The target was large ribosomal subunit protein uL22 from Rickettsia bellii. Its binding site combined an exposed strand edge, available for backbone pairing, with a neighboring helical face where small nonpolar side chains lay among lysines and other polar residues.

Target sequence: MVQENKNFATAKAKSIRVSPRKLNLVAAFIRNMKVSEALVQLTFSPKRISKVVKACLQSAVANAENNLGLDIDRLVITNATVGKALVMKRVMPRAKGRATRINKFFSNLYITVTEKEDN

Starting sequence of the 90-residue minibinder: SDEYLEAAERIARLMREEGIRGARIVGARIEGDEVAVEILPAGEDDPIPFVFSMQKISPEGLARVLVQNAASFMPEDEKRRLQRAFRASQ

Folding the sequences together gives this model.
């Protein structure tokens, strides 16, 4: 209540099953885009993780529009950052009694959309 | 507060009642001043916690956001059904 953010909204997605490097390629790609363009780009992206990034962005947009009354057409992605979360080290059984070490990466995604003046 | 968990359960129930197959809400929990809602998209093995500050969103605001978040994982017909059911439930 004390921190009423009048012109921006945030969203978080935690423990996404993807490496931080792969997630950050998408996050960096949409950073500083208008929300309308970013949604189009994420919708037509062939990458698996783009749906998750889109869902997180939609959470921020829905919060901005429906709860804060901000104008979607003026929203810009002012923050899209990735954090490293859990790394699970797994052993995958292989033929002939051998085993291979594999890593299972989890990442966090933070998105902020901000209402900007038209130019 | 249990009001946030109730909001998440309300949307989970609407999705089940409407036969939504693109995603499921599989759980919700409160950690400190945040609520985490676990969404499992179809074809994925690991739920994704989407996290919201209870200081920045009301329980009804959370319900509205969850409808739009889940819609990102579903085909257009499911999205329309859920949105229609949500409006009818208000």

All structures and effects described here were computed, with each outcome decided by a prediction rather than an experiment.

At the start, the binder's third strand ran along the target's strand edge, with binder P49 and V51 making backbone hydrogen bonds to target K14 and K12. The binder's second helix laid V65, N69, S72 and F73 against the helical face. Each trial made one or more substitutions in the running best, initially this starting binder.

Trial 1 combined V51->P in the third strand with K56->M in the following loop, and was predicted to be very harmful. Binder V51 had paired with target K12, whereas binder K56 had only grazed target Q3. The variant could not be placed reliably on the target, so there were no new contacts to show which substitution mattered.

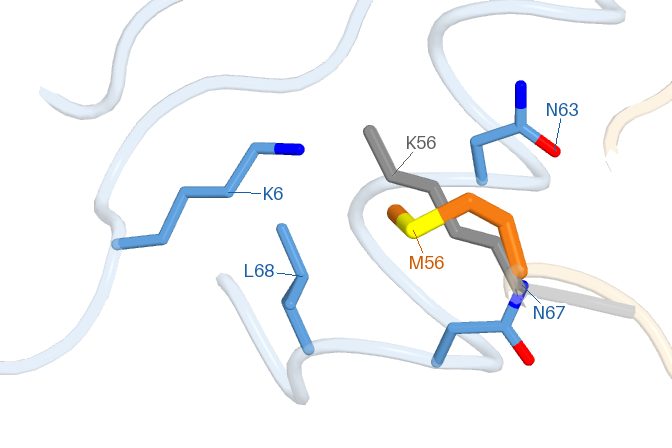
K56->M is shown near target K6, N63, N67 and L68, with the old binder laid onto the new pose, the old side chain gray, the new one orange and target residues blue. Here and below, any dashes link polar atoms that lie close in one sampled model; the text follows the consensus of the predictions, so the two can differ.

In trial 2, P49->Y in the third strand was predicted to strengthen binding and was carried forward. Like the proline, the tyrosine made a backbone hydrogen bond with target K14 and rested against K14 and S15. Next door, binder I48 gained contact with target I16. Since the contacts at position 49 were unchanged, the benefit may have come from a backbone better able to adopt strand geometry without the proline ring.

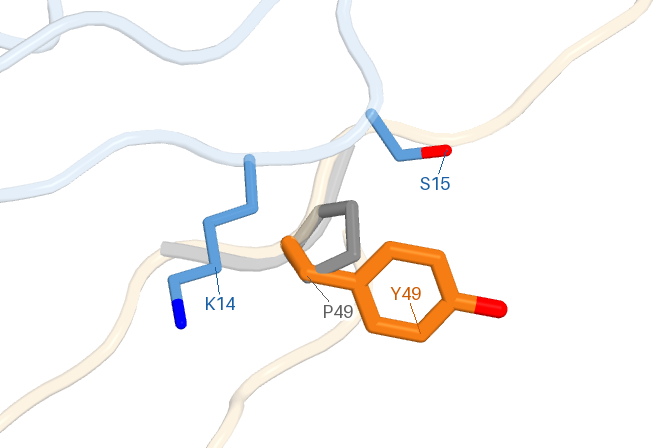
P49->Y is shown beside target K14 and S15.

Trial 3 paired I48->F in the strand with N69->I in the second helix and scored level with the running best, which stayed in place. The phenylalanine kept the contacts with target I16 and V52 and added A13. The isoleucine gave up hydrogen bonds to target A55 and S59 and leaned on S59 instead. Together, these nonpolar replacements appeared tolerable.

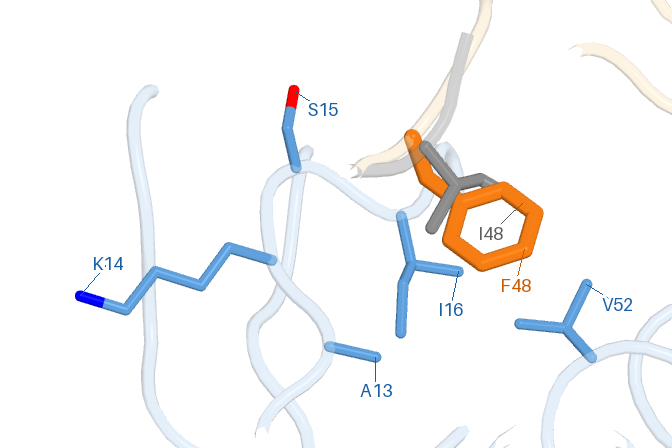
I48->F is shown with target A13, K14, S15, I16 and V52.

S72->V, in the second helix, was predicted to be harmless in trial 4, but offered no gain and was not kept. The serine had touched target K54 and A55, and the valine also reached K51. Meanwhile, binder I48, F50 and F73 each lost a contact, which may have offset the added packing.

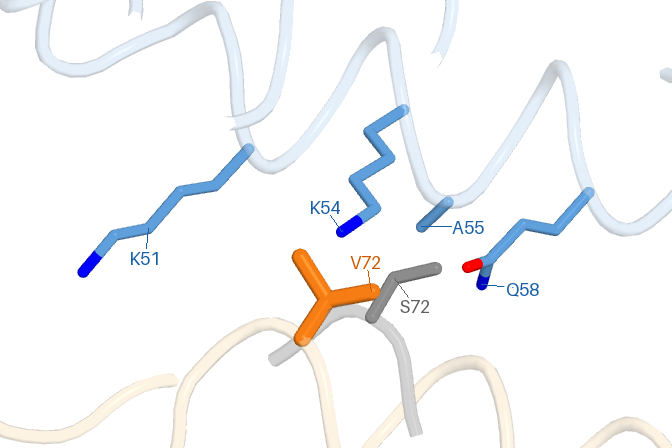
S72->V is shown among target K51, K54, A55 and Q58.

Trial 5 introduced I48->Y in the strand and I57->T in the loop, and was predicted to destabilize the complex greatly. The tyrosine still met target I16 and V52, and position 57 remained at the fringe of the interface. However, binder V51 lost its backbone bond to target K12. A hydroxyl-bearing ring in a nonpolar spot may have displaced the strand, although the threonine could also have been responsible.

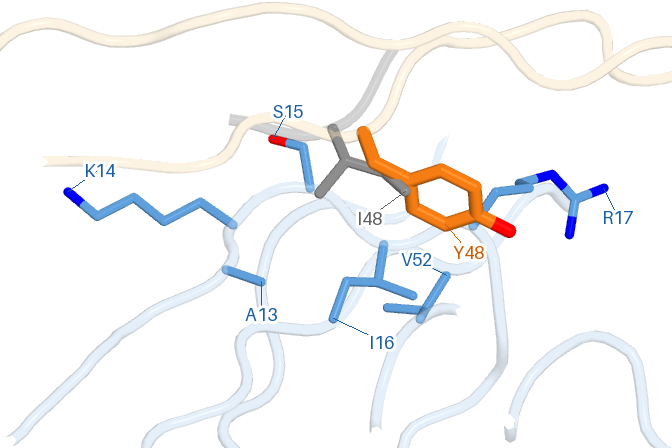
I48->Y is shown with target A13 through R17 and V52.

With V51->D in the strand, trial 6 scored about the same as the running best and was set aside. The aspartate preserved the backbone bond to target K12 and the packing against K12 and K14, and it added a salt bridge to K14. Exposed charge pairs often yield little because water competes for both partners, which may have been the case here.

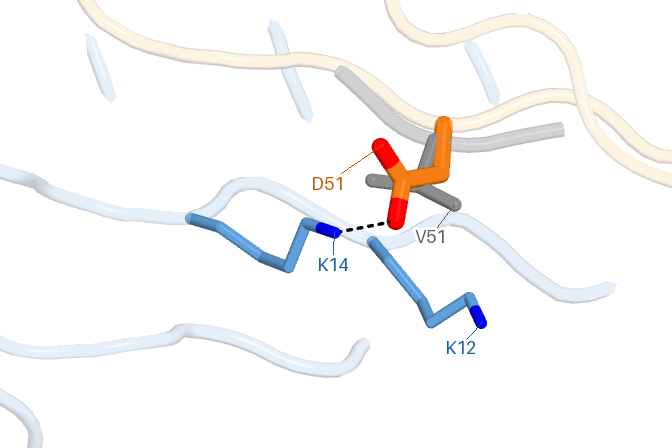
V51->D is shown next to target K12 and K14.

Trial 7 made two loop substitutions, P47->N and K56->Y, along with S72->W in the helix, and scored far below the running best. Previously, binder P47 had brushed target S15, binder K56 had sat near the similarly charged target K6, and binder S72 had touched target K54 and A55. No dependable bound arrangement emerged. Crowding by the tryptophan was plausible but could not be separated from the loop changes.

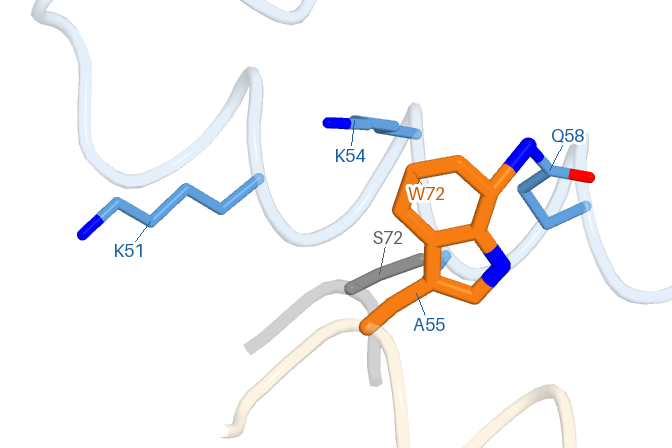
S72->W is shown with target K51, K54, A55 and Q58.

The trial 8 variant, carrying K56->P and S72->D, was predicted to bind much more weakly. The loop proline settled against target N63, N67 and L68, and the aspartate exchanged the serine's packing for a salt bridge to target K54. Yet binder I48, F50 and F73 lost their respective contacts with target I16, C56 and K51. The new interactions apparently did not make up for the disturbed packing.

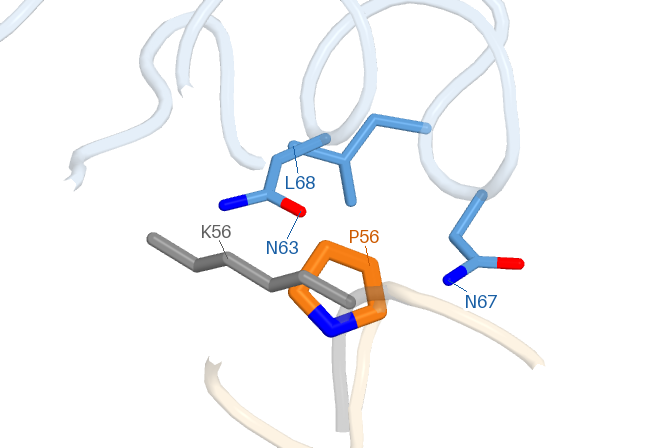
K56->P is shown near target N63, N67 and L68, with the old binder overlaid on the new pose.

Trial 9 tested I11->V in the binder's first helix, which was predicted to be harmful, though with some doubt. Neither residue made lasting contact with the target, and the small shifts elsewhere did not explain the result. Removing a methyl group may have loosened the binder's own packing.

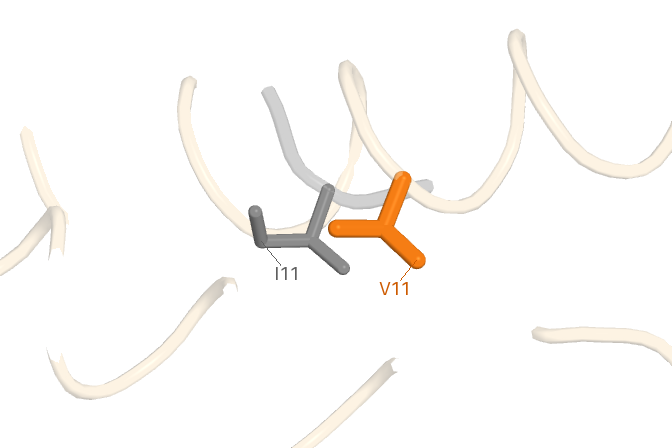
I11->V is shown with no target residue close enough to draw.

In trial 10, F50->L and V51->Y in the strand, together with G61->L in the second helix, were predicted to weaken binding. Binder F50 had spanned target A13 on the strand and A55 and C56 on the helix, whereas its replacement reached only A13. The tyrosine retained the valine's contacts, and binder L61 met target N66. Losing the aromatic bridge between the two parts of the site was a likely cause, though it was not tested alone.

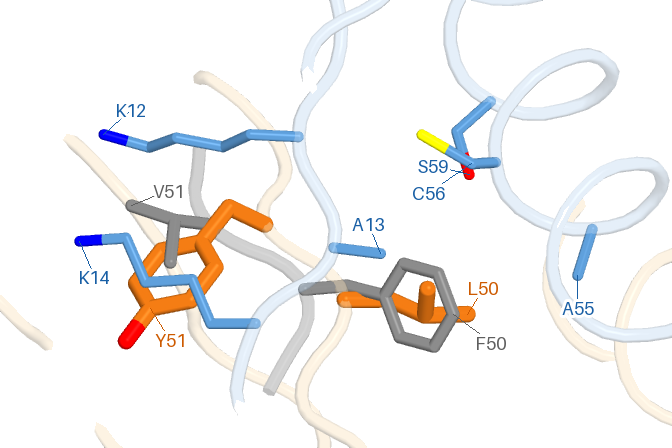
F50->L and V51->Y are shown with target K12, A13, K14, A55, C56 and S59.

Trial 11 brought Y49->W to the strand and S72->Y to the helix, and scored far below the running best. The tryptophan held the backbone bond to target K14 but lost contact with S15. The new tyrosine added packing and a hydrogen bond to target Q58, while binder I48 and F50 lost touch with target I16 and C56. The larger rings may have kept the surfaces from seating closely.

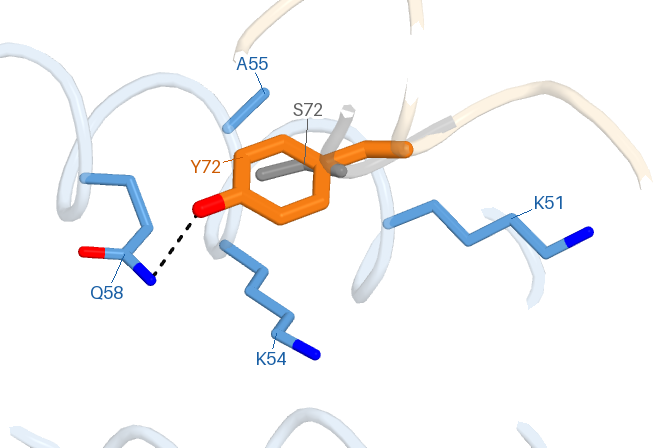
S72->Y is shown against target K51, K54, A55 and Q58.

Trial 12 joined V51->P in the strand with N69->V in the helix. The pair was predicted to stabilize the complex, and both entered the running best alongside Y49. Proline, which has no amide hydrogen, lost the backbone bond to target K12 but still lay against K12 and K14. Valine replaced the asparagine's hydrogen bonds to target A55 and S59 with packing on S59.

The design thus improved while giving up hydrogen bonds, perhaps because a small nonpolar side chain costs less to bury than an amide. Neither substitution could be credited alone. Still, the same proline had appeared in trial 1, showing that a substitution in a losing combination can be acceptable in another setting.

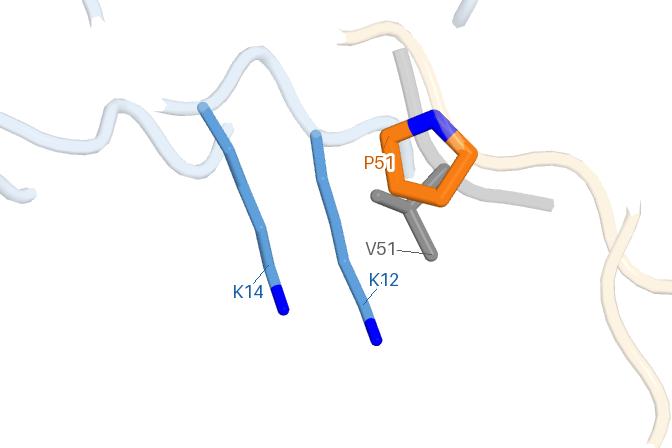
V51->P is shown beside target K12 and K14.

Trial 13 combined Y49->D in the strand, K56->M in the loop and S72->V in the helix. It scored slightly above the running best, and all three were carried forward. The aspartate kept the backbone bond to target K14 but no longer touched S15. The methionine retained a backbone bond to target N67 and removed a positive charge near target K6. The valine extended the serine's contacts to target K51 and Q58. Reduced repulsion and broader packing could each have contributed, although the valine alone had made no difference in trial 4.

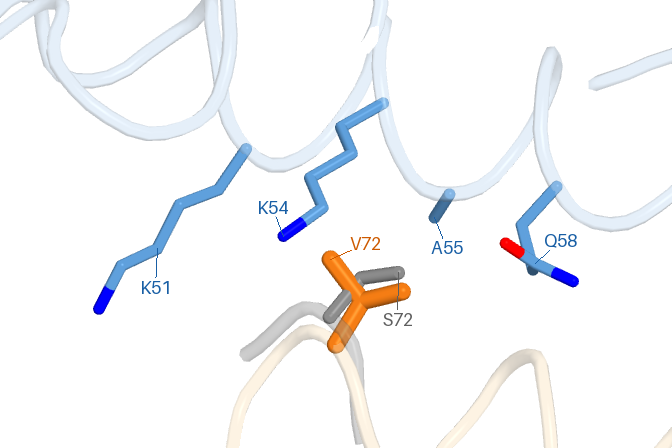
S72->V is shown with target K51, K54, A55 and Q58.

In trial 14, the single helix substitution V72->Y was predicted to weaken binding sharply. The tyrosine gained a hydrogen bond to target Q58, but both it and binder F73 lost contact with target K51. Binder M56 also lost its backbone bond to target N67. This trial isolated position 72 and suggested that a large ring fitted poorly against the target helix, consistent with trials 7 and 11.

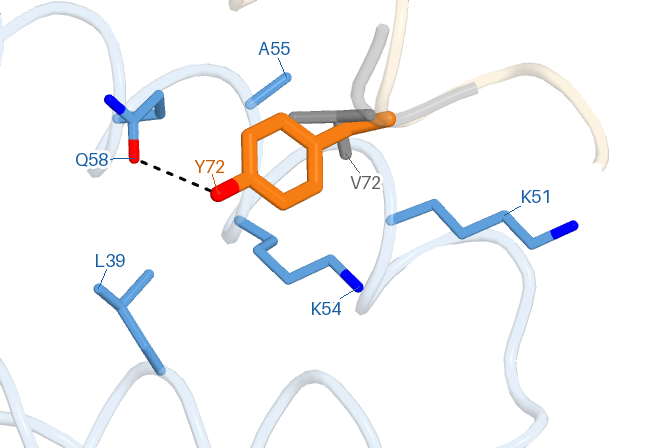
V72->Y is shown among target L39, K51, K54, A55 and Q58.

Trial 15 made D49->Q and P51->Q in the strand and F73->Q in the helix, a set predicted to be very harmful. Position 49 kept its contacts, and position 51 regained the backbone bond to target K12. Binder F73, however, had covered target K51, V52 and A55, and its replacement offered only a hydrogen bond to the backbone of target K51. Loss of that nonpolar cover seemed the likeliest explanation.

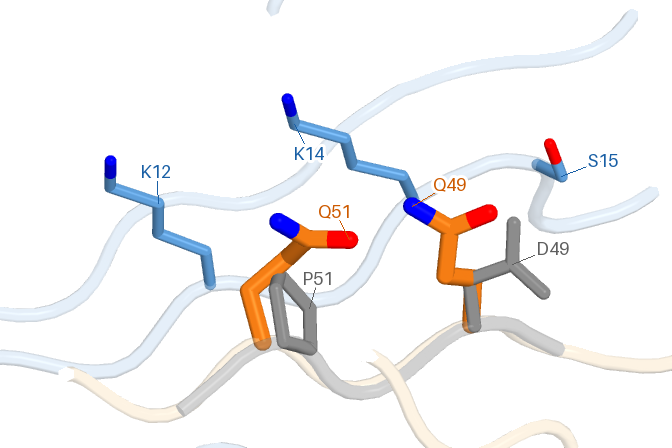
D49->Q and P51->Q are shown along target K12, K14 and S15.

Trial 16 placed E44->W and D46->V in the loop before the third strand, and F52->T in the strand itself. The set was predicted to be harmless but no better, so it was not adopted. The tryptophan traded a salt bridge with target R48 for packing across target I16, R17, R48, I49 and V52. Position 46 still touched target F106, and binder position 52 remained marginal. The wider contact may simply have balanced the lost charge pair.

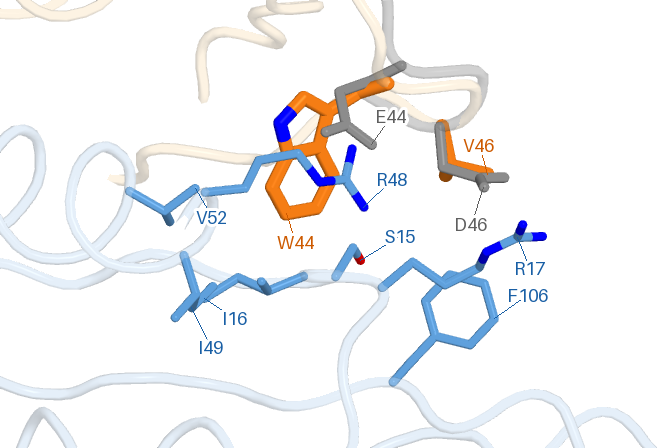
E44->W and D46->V are shown with target I16, R17, R48, I49, V52 and F106.

In trial 17, P47->T in the loop, I48->N in the strand and V72->L in the helix were predicted to destabilize the complex severely. Binder P47 had made little contact, but I48 had rested on target I16 and V52, and binder V72 had fitted against the target helix. The variant's placement was too uncertain to interpret. A polar residue at 48 or a longer branch at 72 could each have spoiled the fit.

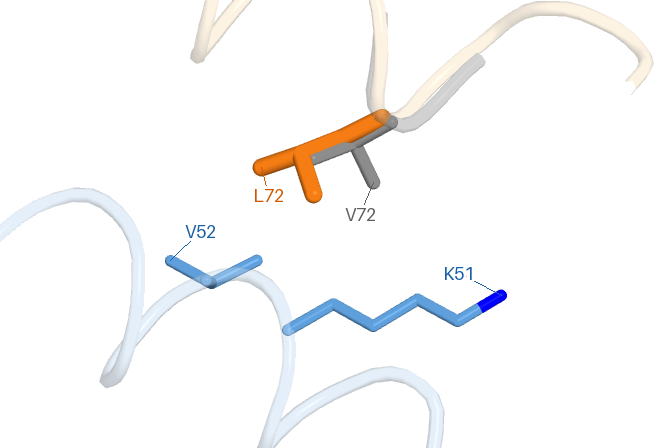
V72->L is shown near target K51 and V52, with the old binder superimposed on the new pose.

The best design overall came from trial 13 and was predicted to bind far more tightly than the start, with a confidently modelled interface. Its net substitutions were P49->D, V51->P, K56->M, N69->V and S72->V.

Final sequence: SDEYLEAAERIARLMREEGIRGARIVGARIEGDEVAVEILPAGEDDPIDFPFSMQMISPEGLARVLVQVAAVFMPEDEKRRLQRAFRASQ

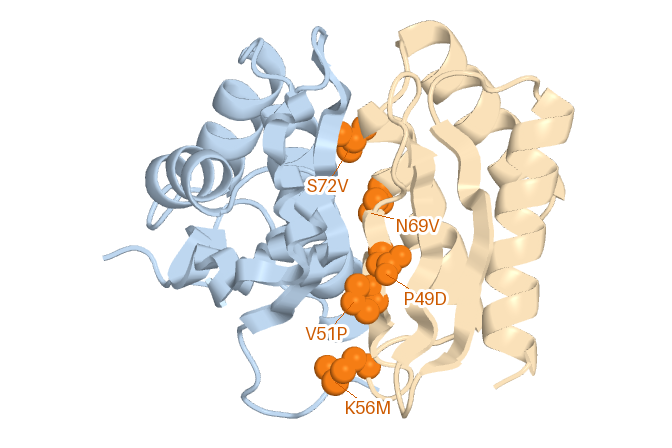
The whole final complex is shown with the target pale blue, the binder pale orange and side chains that differ from the start as orange spheres.

Against this target, the predictions favored a binder that paired with the strand edge while covering the adjacent helix with nonpolar side chains. On the binder's strand, that meant a hydrophobic residue at 48 against target I16 and V52, a backbone bond from 49 to target K14, and phenylalanine at 50 spanning target A13 and A55. Position 49 accepted tyrosine or aspartate, and 51 accepted valine, aspartate or, in a suitable setting, proline. On the binder's helix, the favored pattern was compact valines at 69 and 72, with phenylalanine at 73 over target K51, V52 and A55. An uncharged methionine was compatible with the loop at 56.

The clearest thing to avoid was a bulky aromatic residue at binder position 72. Polar replacements at 48 or 73 and a smaller side chain at 50 were also disfavored, though only in combination with other substitutions. Added hydrogen bonds and salt bridges did not improve predicted binding when they came at the expense of this nonpolar packing.